# Side-chain edits in a nanobody modelled against CopZ

The target was the putative copper chaperone CopZ from Christensenella, possibly a single domain of it: MHKIIKIEGMTCGHCAQRVETLLNQMENVSARVYLEQNAADVDVGAQVSDETLRAVVENAGFQVTSIE

The starting binder was a nanobody of 125 residues: QVQLVESGGGLVQAGGSLRLACIASGRTISDYNVAWFRQAPGKEREFVAAISRTKDIKYYGESVKGRFTISRDNAKNTVYLQMNRLKPEDTAVYFCAATDERYAYLDDEGDLDFWGQGTQVTVSS

The site covered two helices of the target, one bearing R18, L22 and Q25 and the other running from E51 to A60, together with the loop residues M26, E27, G61 and F62. Positions are numbered sequentially along each chain, without an antibody numbering scheme. All structures and effects here came from structure prediction, not measurement, and real binding may differ.

In the starting model, the binder's CDR2 laid I57 and Y59 across the helices, while its CDR3 reached the target through Y103, Y105 and D107. The framework residues F47, Y60 and K65 met the target around Q25. Each variant was made from the best design so far and compared with it.

## The CDR3 loop

The first edit, Y105F in the binder's CDR3, was predicted to strengthen binding. The tyrosine had rested against the target's R18 and A60, forming hydrogen bonds with R18 and the backbone of A60. Phenylalanine gave up those bonds but kept the ring against both residues. Elsewhere, the binder's K58 lost its hold on the target's E27, while K55, I57 and Y103 gained contact with the target's E51, A55 and E58, respectively. A partly buried hydroxyl must repay the cost of leaving water, and this one may not have done so. The edit was carried forward.

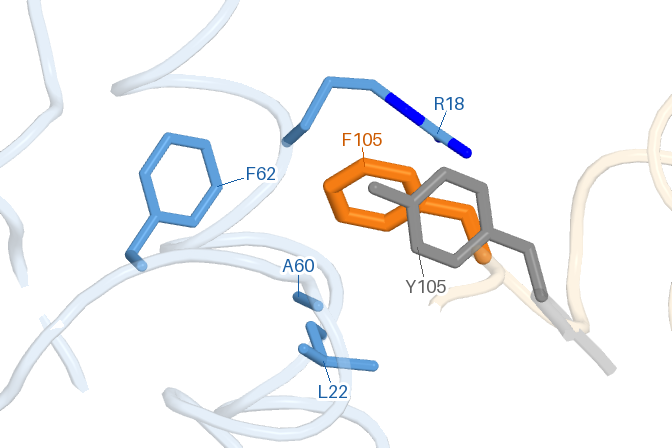
Y105F beside the target's R18, L22, A60 and F62, with the old side chain in gray, the new one in orange and target residues in blue. Dashes in these pictures mark polar contacts in a single prediction; some don't hold up in repeat predictions, and the text doesn't count them.

D113A, near the end of CDR3, was expected to make little difference. Neither aspartate nor alanine made lasting contact with the target, and the only gain was that the binder's K55 settled against the target's A55. The design kept D113.

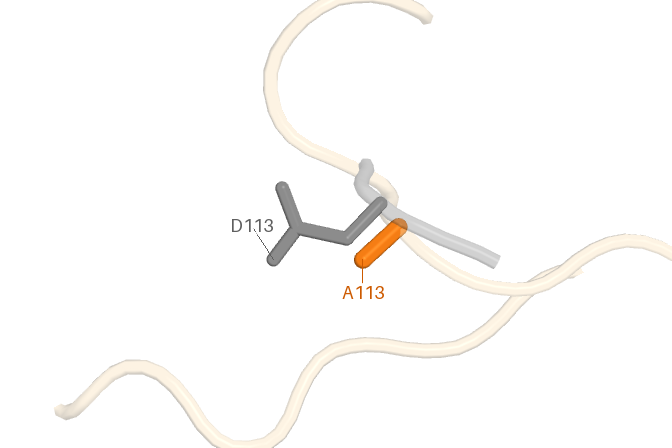
D113A, with no target residue near enough to be drawn.

## CDR2 and the faces of the two helices

In CDR2, I57T was predicted to weaken binding. Isoleucine had filled a largely nonpolar patch formed by the target's T52, A55 and V56, and with threonine the model could no longer place the binder reliably. Threonine is also branched at its β-carbon, but it is smaller and carries a hydroxyl, which probably suited this patch poorly. I57 was retained.

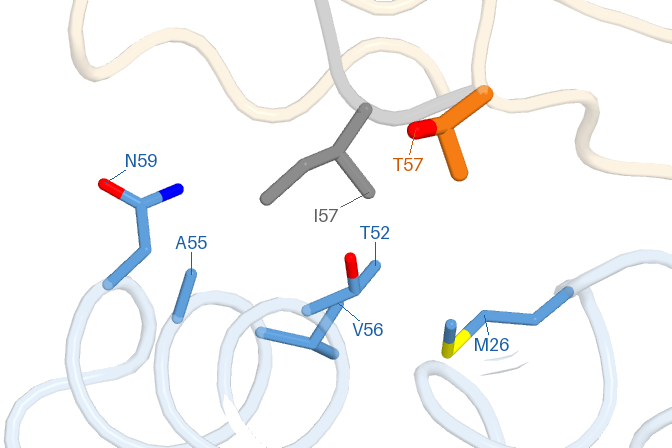
I57T among the target's M26, T52, A55, V56 and N59.

Two positions earlier, K55L was expected to help. Lysine had both leaned on the target's E51 and formed a salt bridge with it, whereas leucine kept only the nonpolar contact. Exposed salt bridges often contribute little, because water competes for both charges and a flexible lysine must be held still. The useful part of the side chain may therefore have been its hydrocarbon. L55 joined F105 in the best design so far.

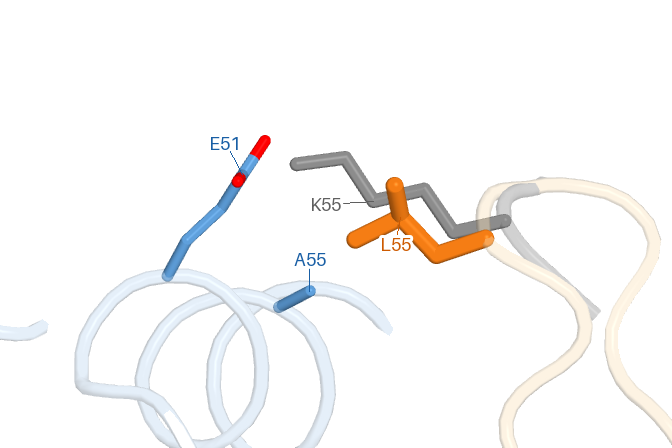
K55L next to the target's E51 and A55.

D107T, in CDR3, was predicted to weaken binding sharply. In the best design so far, the aspartate formed a salt bridge with the target's R18 and lay against Q25, to which it was also hydrogen-bonded. The threonine variant had no dependable binding position. A neutral, branched side chain presumably could not serve these polar partners as the carboxylate had, and the edit was dropped.

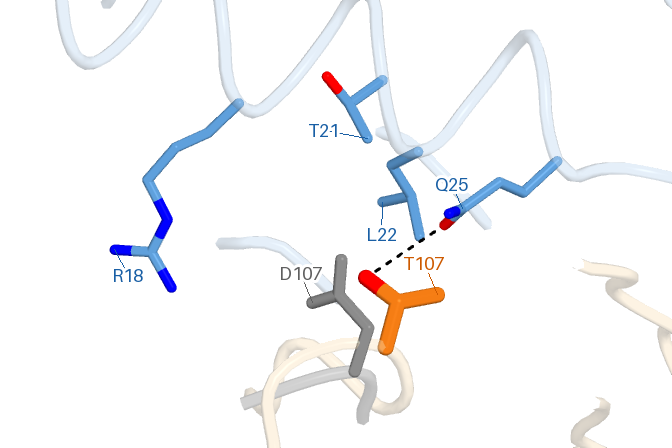
D107T facing the target's R18, T21, L22 and Q25.

Back in CDR2, Y59N was expected to hurt badly. The tyrosine had bridged the helices, touching the target's L22, Q25, M26 and V56, and the model found no convincing complex with asparagine in its place. A small amide would probably leave much of this mostly hydrophobic surface uncovered. Y59 stayed.

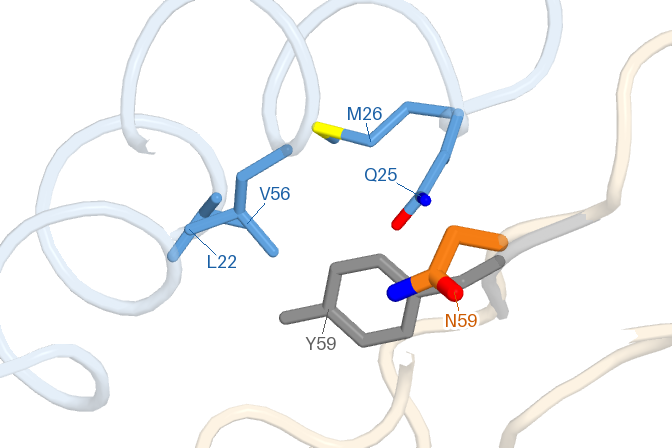
Y59N with the target's L22, Q25, M26 and V56, the variant superimposed on the earlier design's pose.

L55G was predicted to weaken binding greatly. Removing this CDR2 side chain ended its contact with the target's E51, and the binder's A104 lost a backbone hydrogen bond to the target's N59. The binder's K58 and K65 gained contacts with the target's E27 and V29, suggesting a shift toward that loop. Lysine and leucine had both offered a carbon chain to E51, while glycine offered none and may also have loosened CDR2. Leucine was kept.

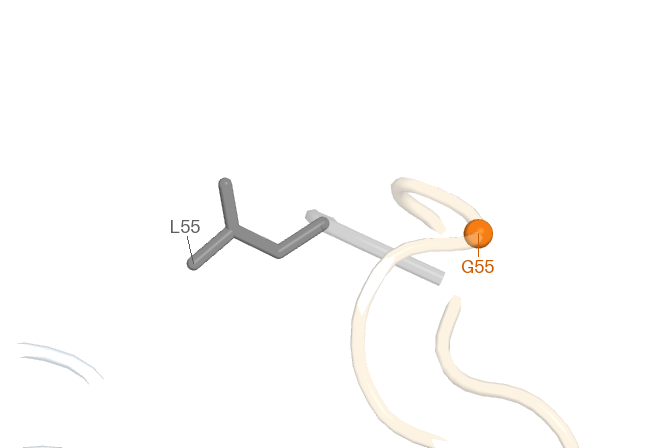
L55G, with the old binder superimposed on the new pose and no target residue within drawing range.

## The margins of the site

The CDR3 edit D108P was expected to hurt severely. The aspartate had only grazed the target's R18, yet the proline variant could not be positioned with any certainty. So light a contact hardly explained the result. Proline restricts the backbone and lacks an amide hydrogen, so it may have distorted the loop beside D107, and it also removed a negative charge near the target's arginine. The edit was discarded.

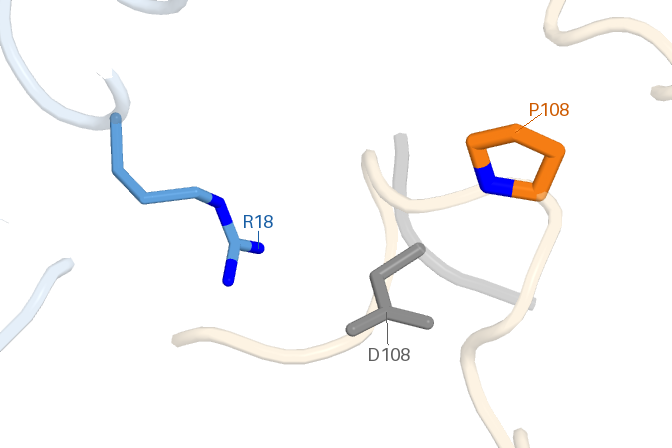
D108P near the target's R18, with the variant overlaid on the earlier design's pose.

For R102W, also in CDR3, the model predicted much weaker binding. Arginine had made only a glancing contact with the target's N59, but with tryptophan no trustworthy complex emerged. The contacts did not show why, although a bulky, rigid indole might have disturbed the neighbouring stretch of loop. R102 remained.

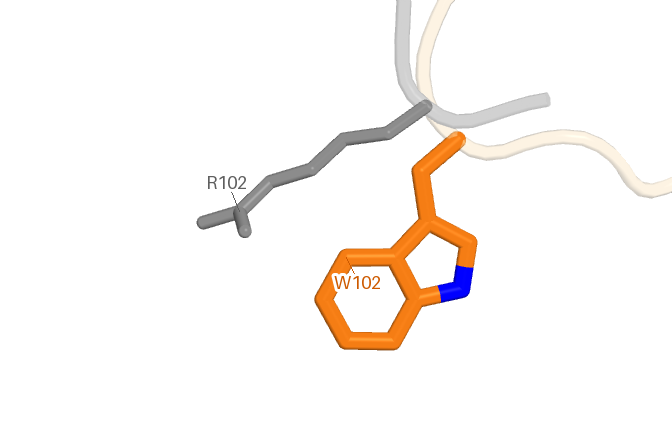
R102W, with no target residue close enough to appear.

T54V, in CDR2, was expected to hurt. Neither side chain engaged the target consistently, but the binder's A104 lost its backbone bond to the target's N59, while the binder's K65 gained one to the backbone of the target's V29. Since valine is nearly the same shape as threonine, the missing hydroxyl was the likeliest cause, perhaps acting through loop conformation or solvation. Threonine was retained.

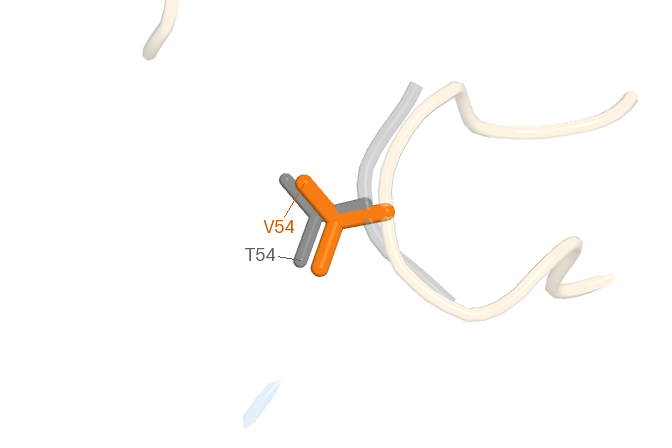
T54V, shown without target residues because none was close enough.

Y103F left predicted binding essentially unchanged. Both rings at this CDR3 position lay against the target's E58, N59 and G61, where the helix gives way to a loop. The ring apparently supplied the contact, with the hydroxyl neither helping nor hindering much. The best design so far kept its tyrosine.

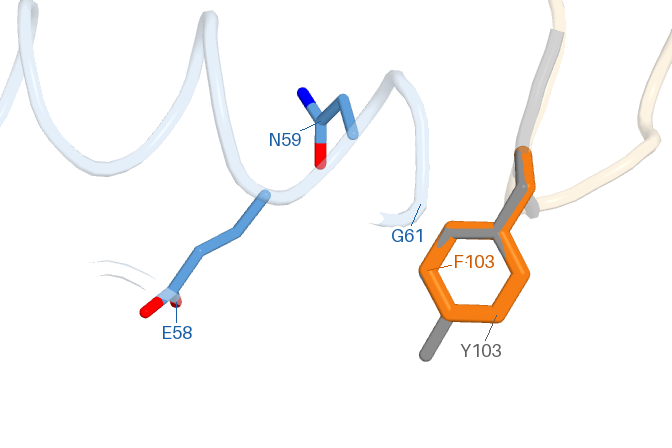
Y103F against the target's E58, N59 and G61.

## Around the target's Q25 and M26

The CDR2 edit Y59D was predicted to weaken binding drastically. In place of a ring covering the target's L22, Q25, M26 and V56, the variant had a short, charged side chain, and its placement on the target became unreliable. As with asparagine, the lost surface was a plausible cause, and burying a carboxylate among nonpolar residues would add a further cost. The edit was not adopted.

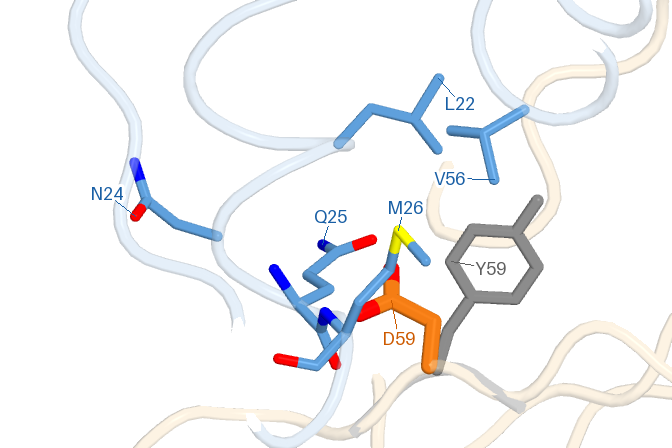
Y59D amid the target's L22, N24, Q25, M26 and V56, with the variant superimposed on the earlier design's pose.

I57V, in the same loop, was expected neither to help nor to hurt appreciably. Valine kept contact with the target's T52 and V56 and exchanged A55 for M26. The binder's K58 and K65 gained contacts with the target's E27 and V29, while Y103 left the target's G61 and A104 lost its bond to N59. Because valine was tolerated and the similarly shaped threonine was not, nonpolar character seemed to matter more than exact size. Isoleucine stayed in place.

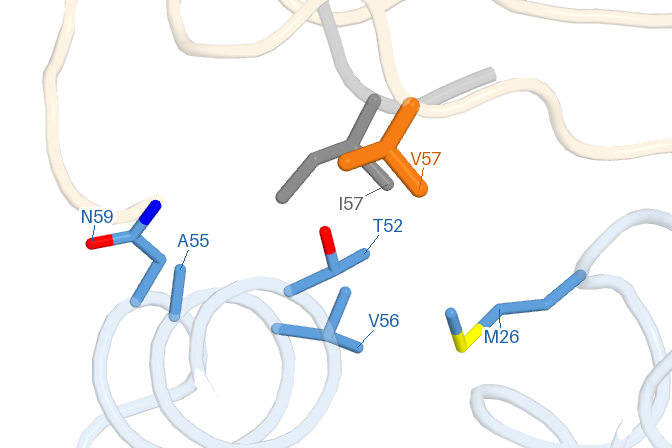
I57V beside the target's M26, T52, A55, V56 and N59.

A large loss of binding was predicted for D107E in CDR3. Glutamate preserved the charge with which aspartate had engaged the target's R18 and Q25, yet the model failed to settle on a complex. Charge alone was thus insufficient. Taken with D107T, this suggested a need for a carboxylate held at the shorter reach of aspartate, which was kept.

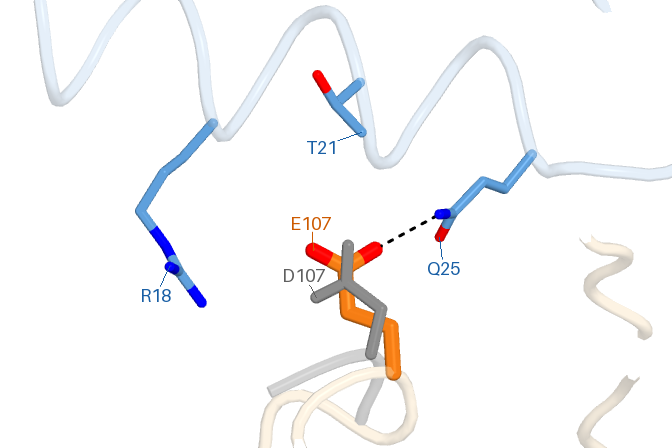
D107E with the target's R18, T21 and Q25.

## CDR3 and the surface around the target's L22

D113A was tried again, now in a design carrying L55, and this time it was expected to help. This CDR3 position still had no persistent contact with the target before or after the edit, so the contacts offered no explanation. An indirect effect on the loop or on overall charge was possible, though the earlier neutral result argued against a general preference for alanine. The edit was carried forward.

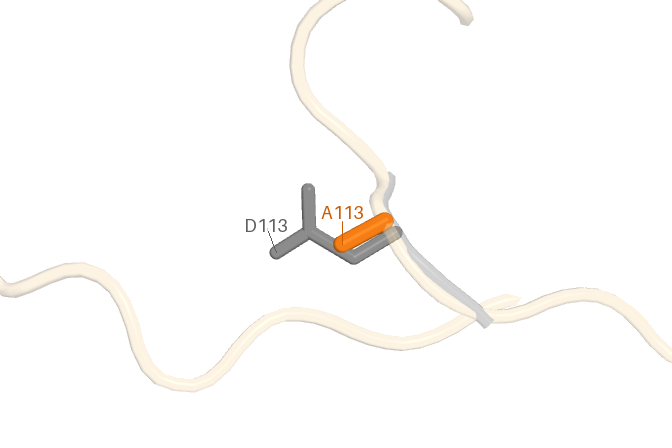
D113A in the design carrying L55, with no target residue near enough to show.

L106V, in the middle of CDR3, was predicted to strengthen binding. Leucine had not engaged the target in any sustained way, and valine only brushed the target's L22. The larger changes lay elsewhere: the binder's F105 now also lay against L22, its T54 formed a hydrogen bond with the target's N59, and its K65 rested on the target's Q25. The shorter, β-branched residue may have let the loop sit closer to the helices. This variant became the best design so far.

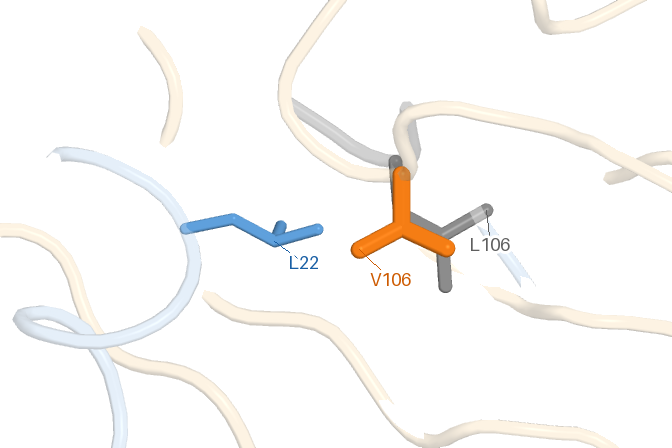
L106V near the target's L22.

Nearby in CDR3, A104L was expected to hurt considerably. The backbone hydrogen bond from this position to the target's N59 survived, but the binder's T54 lost its bond to N59, its I57 left the target's A55, and its F105 left the target's F62. Leucine added no contact of its own, and its bulk probably pushed neighbouring parts of the interface apart. Alanine was retained.

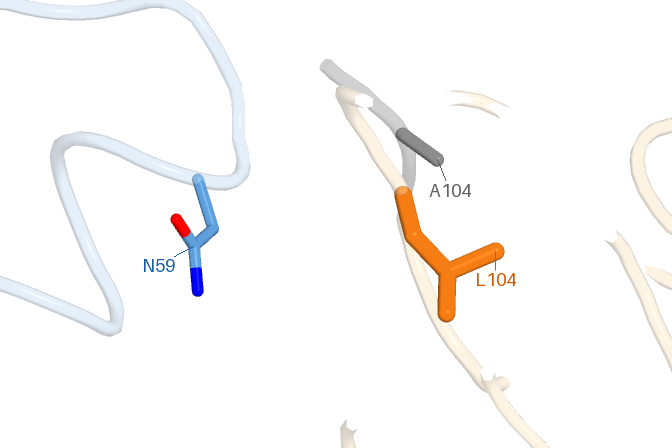
A104L beside the target's N59.

With Y59I in CDR2, binding was predicted to weaken markedly. Isoleucine was hydrophobic, like most of the surface that tyrosine had covered at the target's L22, Q25, M26 and V56, but the variant yielded no reliable complex. Alongside the asparagine and aspartate variants, this pointed to a need for the reach and flat face of the ring. The edit was rejected.

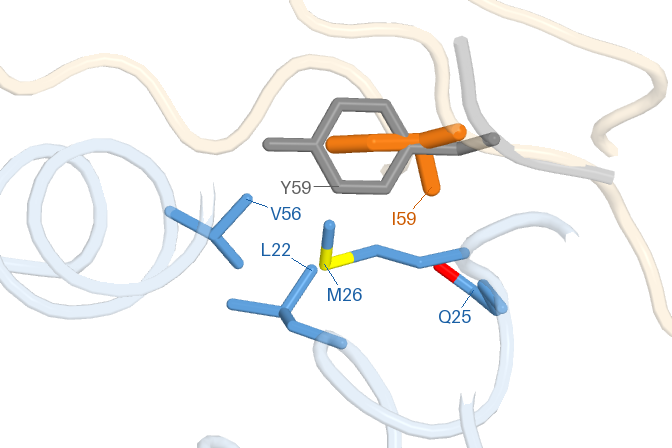
Y59I with the target's L22, Q25, M26 and V56, the variant overlaid on the earlier design's pose.

## The interface as a whole

The best design overall carried K55L + Y105F + L106V + D113A: QVQLVESGGGLVQAGGSLRLACIASGRTISDYNVAWFRQAPGKEREFVAAISRTLDIKYYGESVKGRFTISRDNAKNTVYLQMNRLKPEDTAVYFCAATDERYAFVDDEGDLAFWGQGTQVTVSS

It was predicted to bind far more strongly than the starting nanobody, and its interface was modelled with confidence. The binder's F105 lay against the target's R18, L22, A60 and F62. The salt bridge to R18 now came from the binder's D108, while D107 kept its hydrogen bond to Q25.

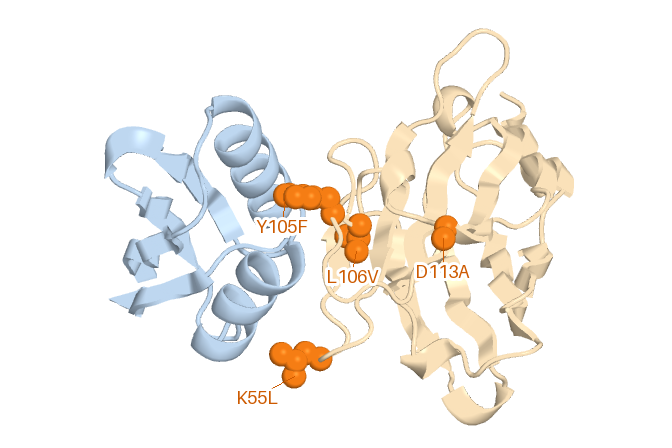
The whole final complex, with the target in pale blue, the binder in pale orange and the side chains that differ from the start as orange spheres.

The predictions favored nonpolar coverage of the target's two helices. The binder did best with tyrosine at 59 over the target's L22, M26 and V56, isoleucine or valine at 57 against T52 and V56, leucine at 55 against E51, and phenylalanine at 105 between R18 and A60. Either tyrosine or phenylalanine served at 103. Around the target's R18 and Q25, the models favored aspartates at binder positions 107 and 108, with the untested framework residues F47, Y60 and K65 also holding the Q25 region. Close fit appeared to depend on a small residue at 104, valine at 106 and threonine at 54, while the benefit of alanine at 113 depended on context.

The predictions argued against smaller, nonaromatic residues at binder position 59, a polar residue at 57, and changes to the length or charge of D107. They also disfavored glycine at 55, proline at 108, valine at 54, and added bulk at 102 or 104, even where the original side chain scarcely reached the target.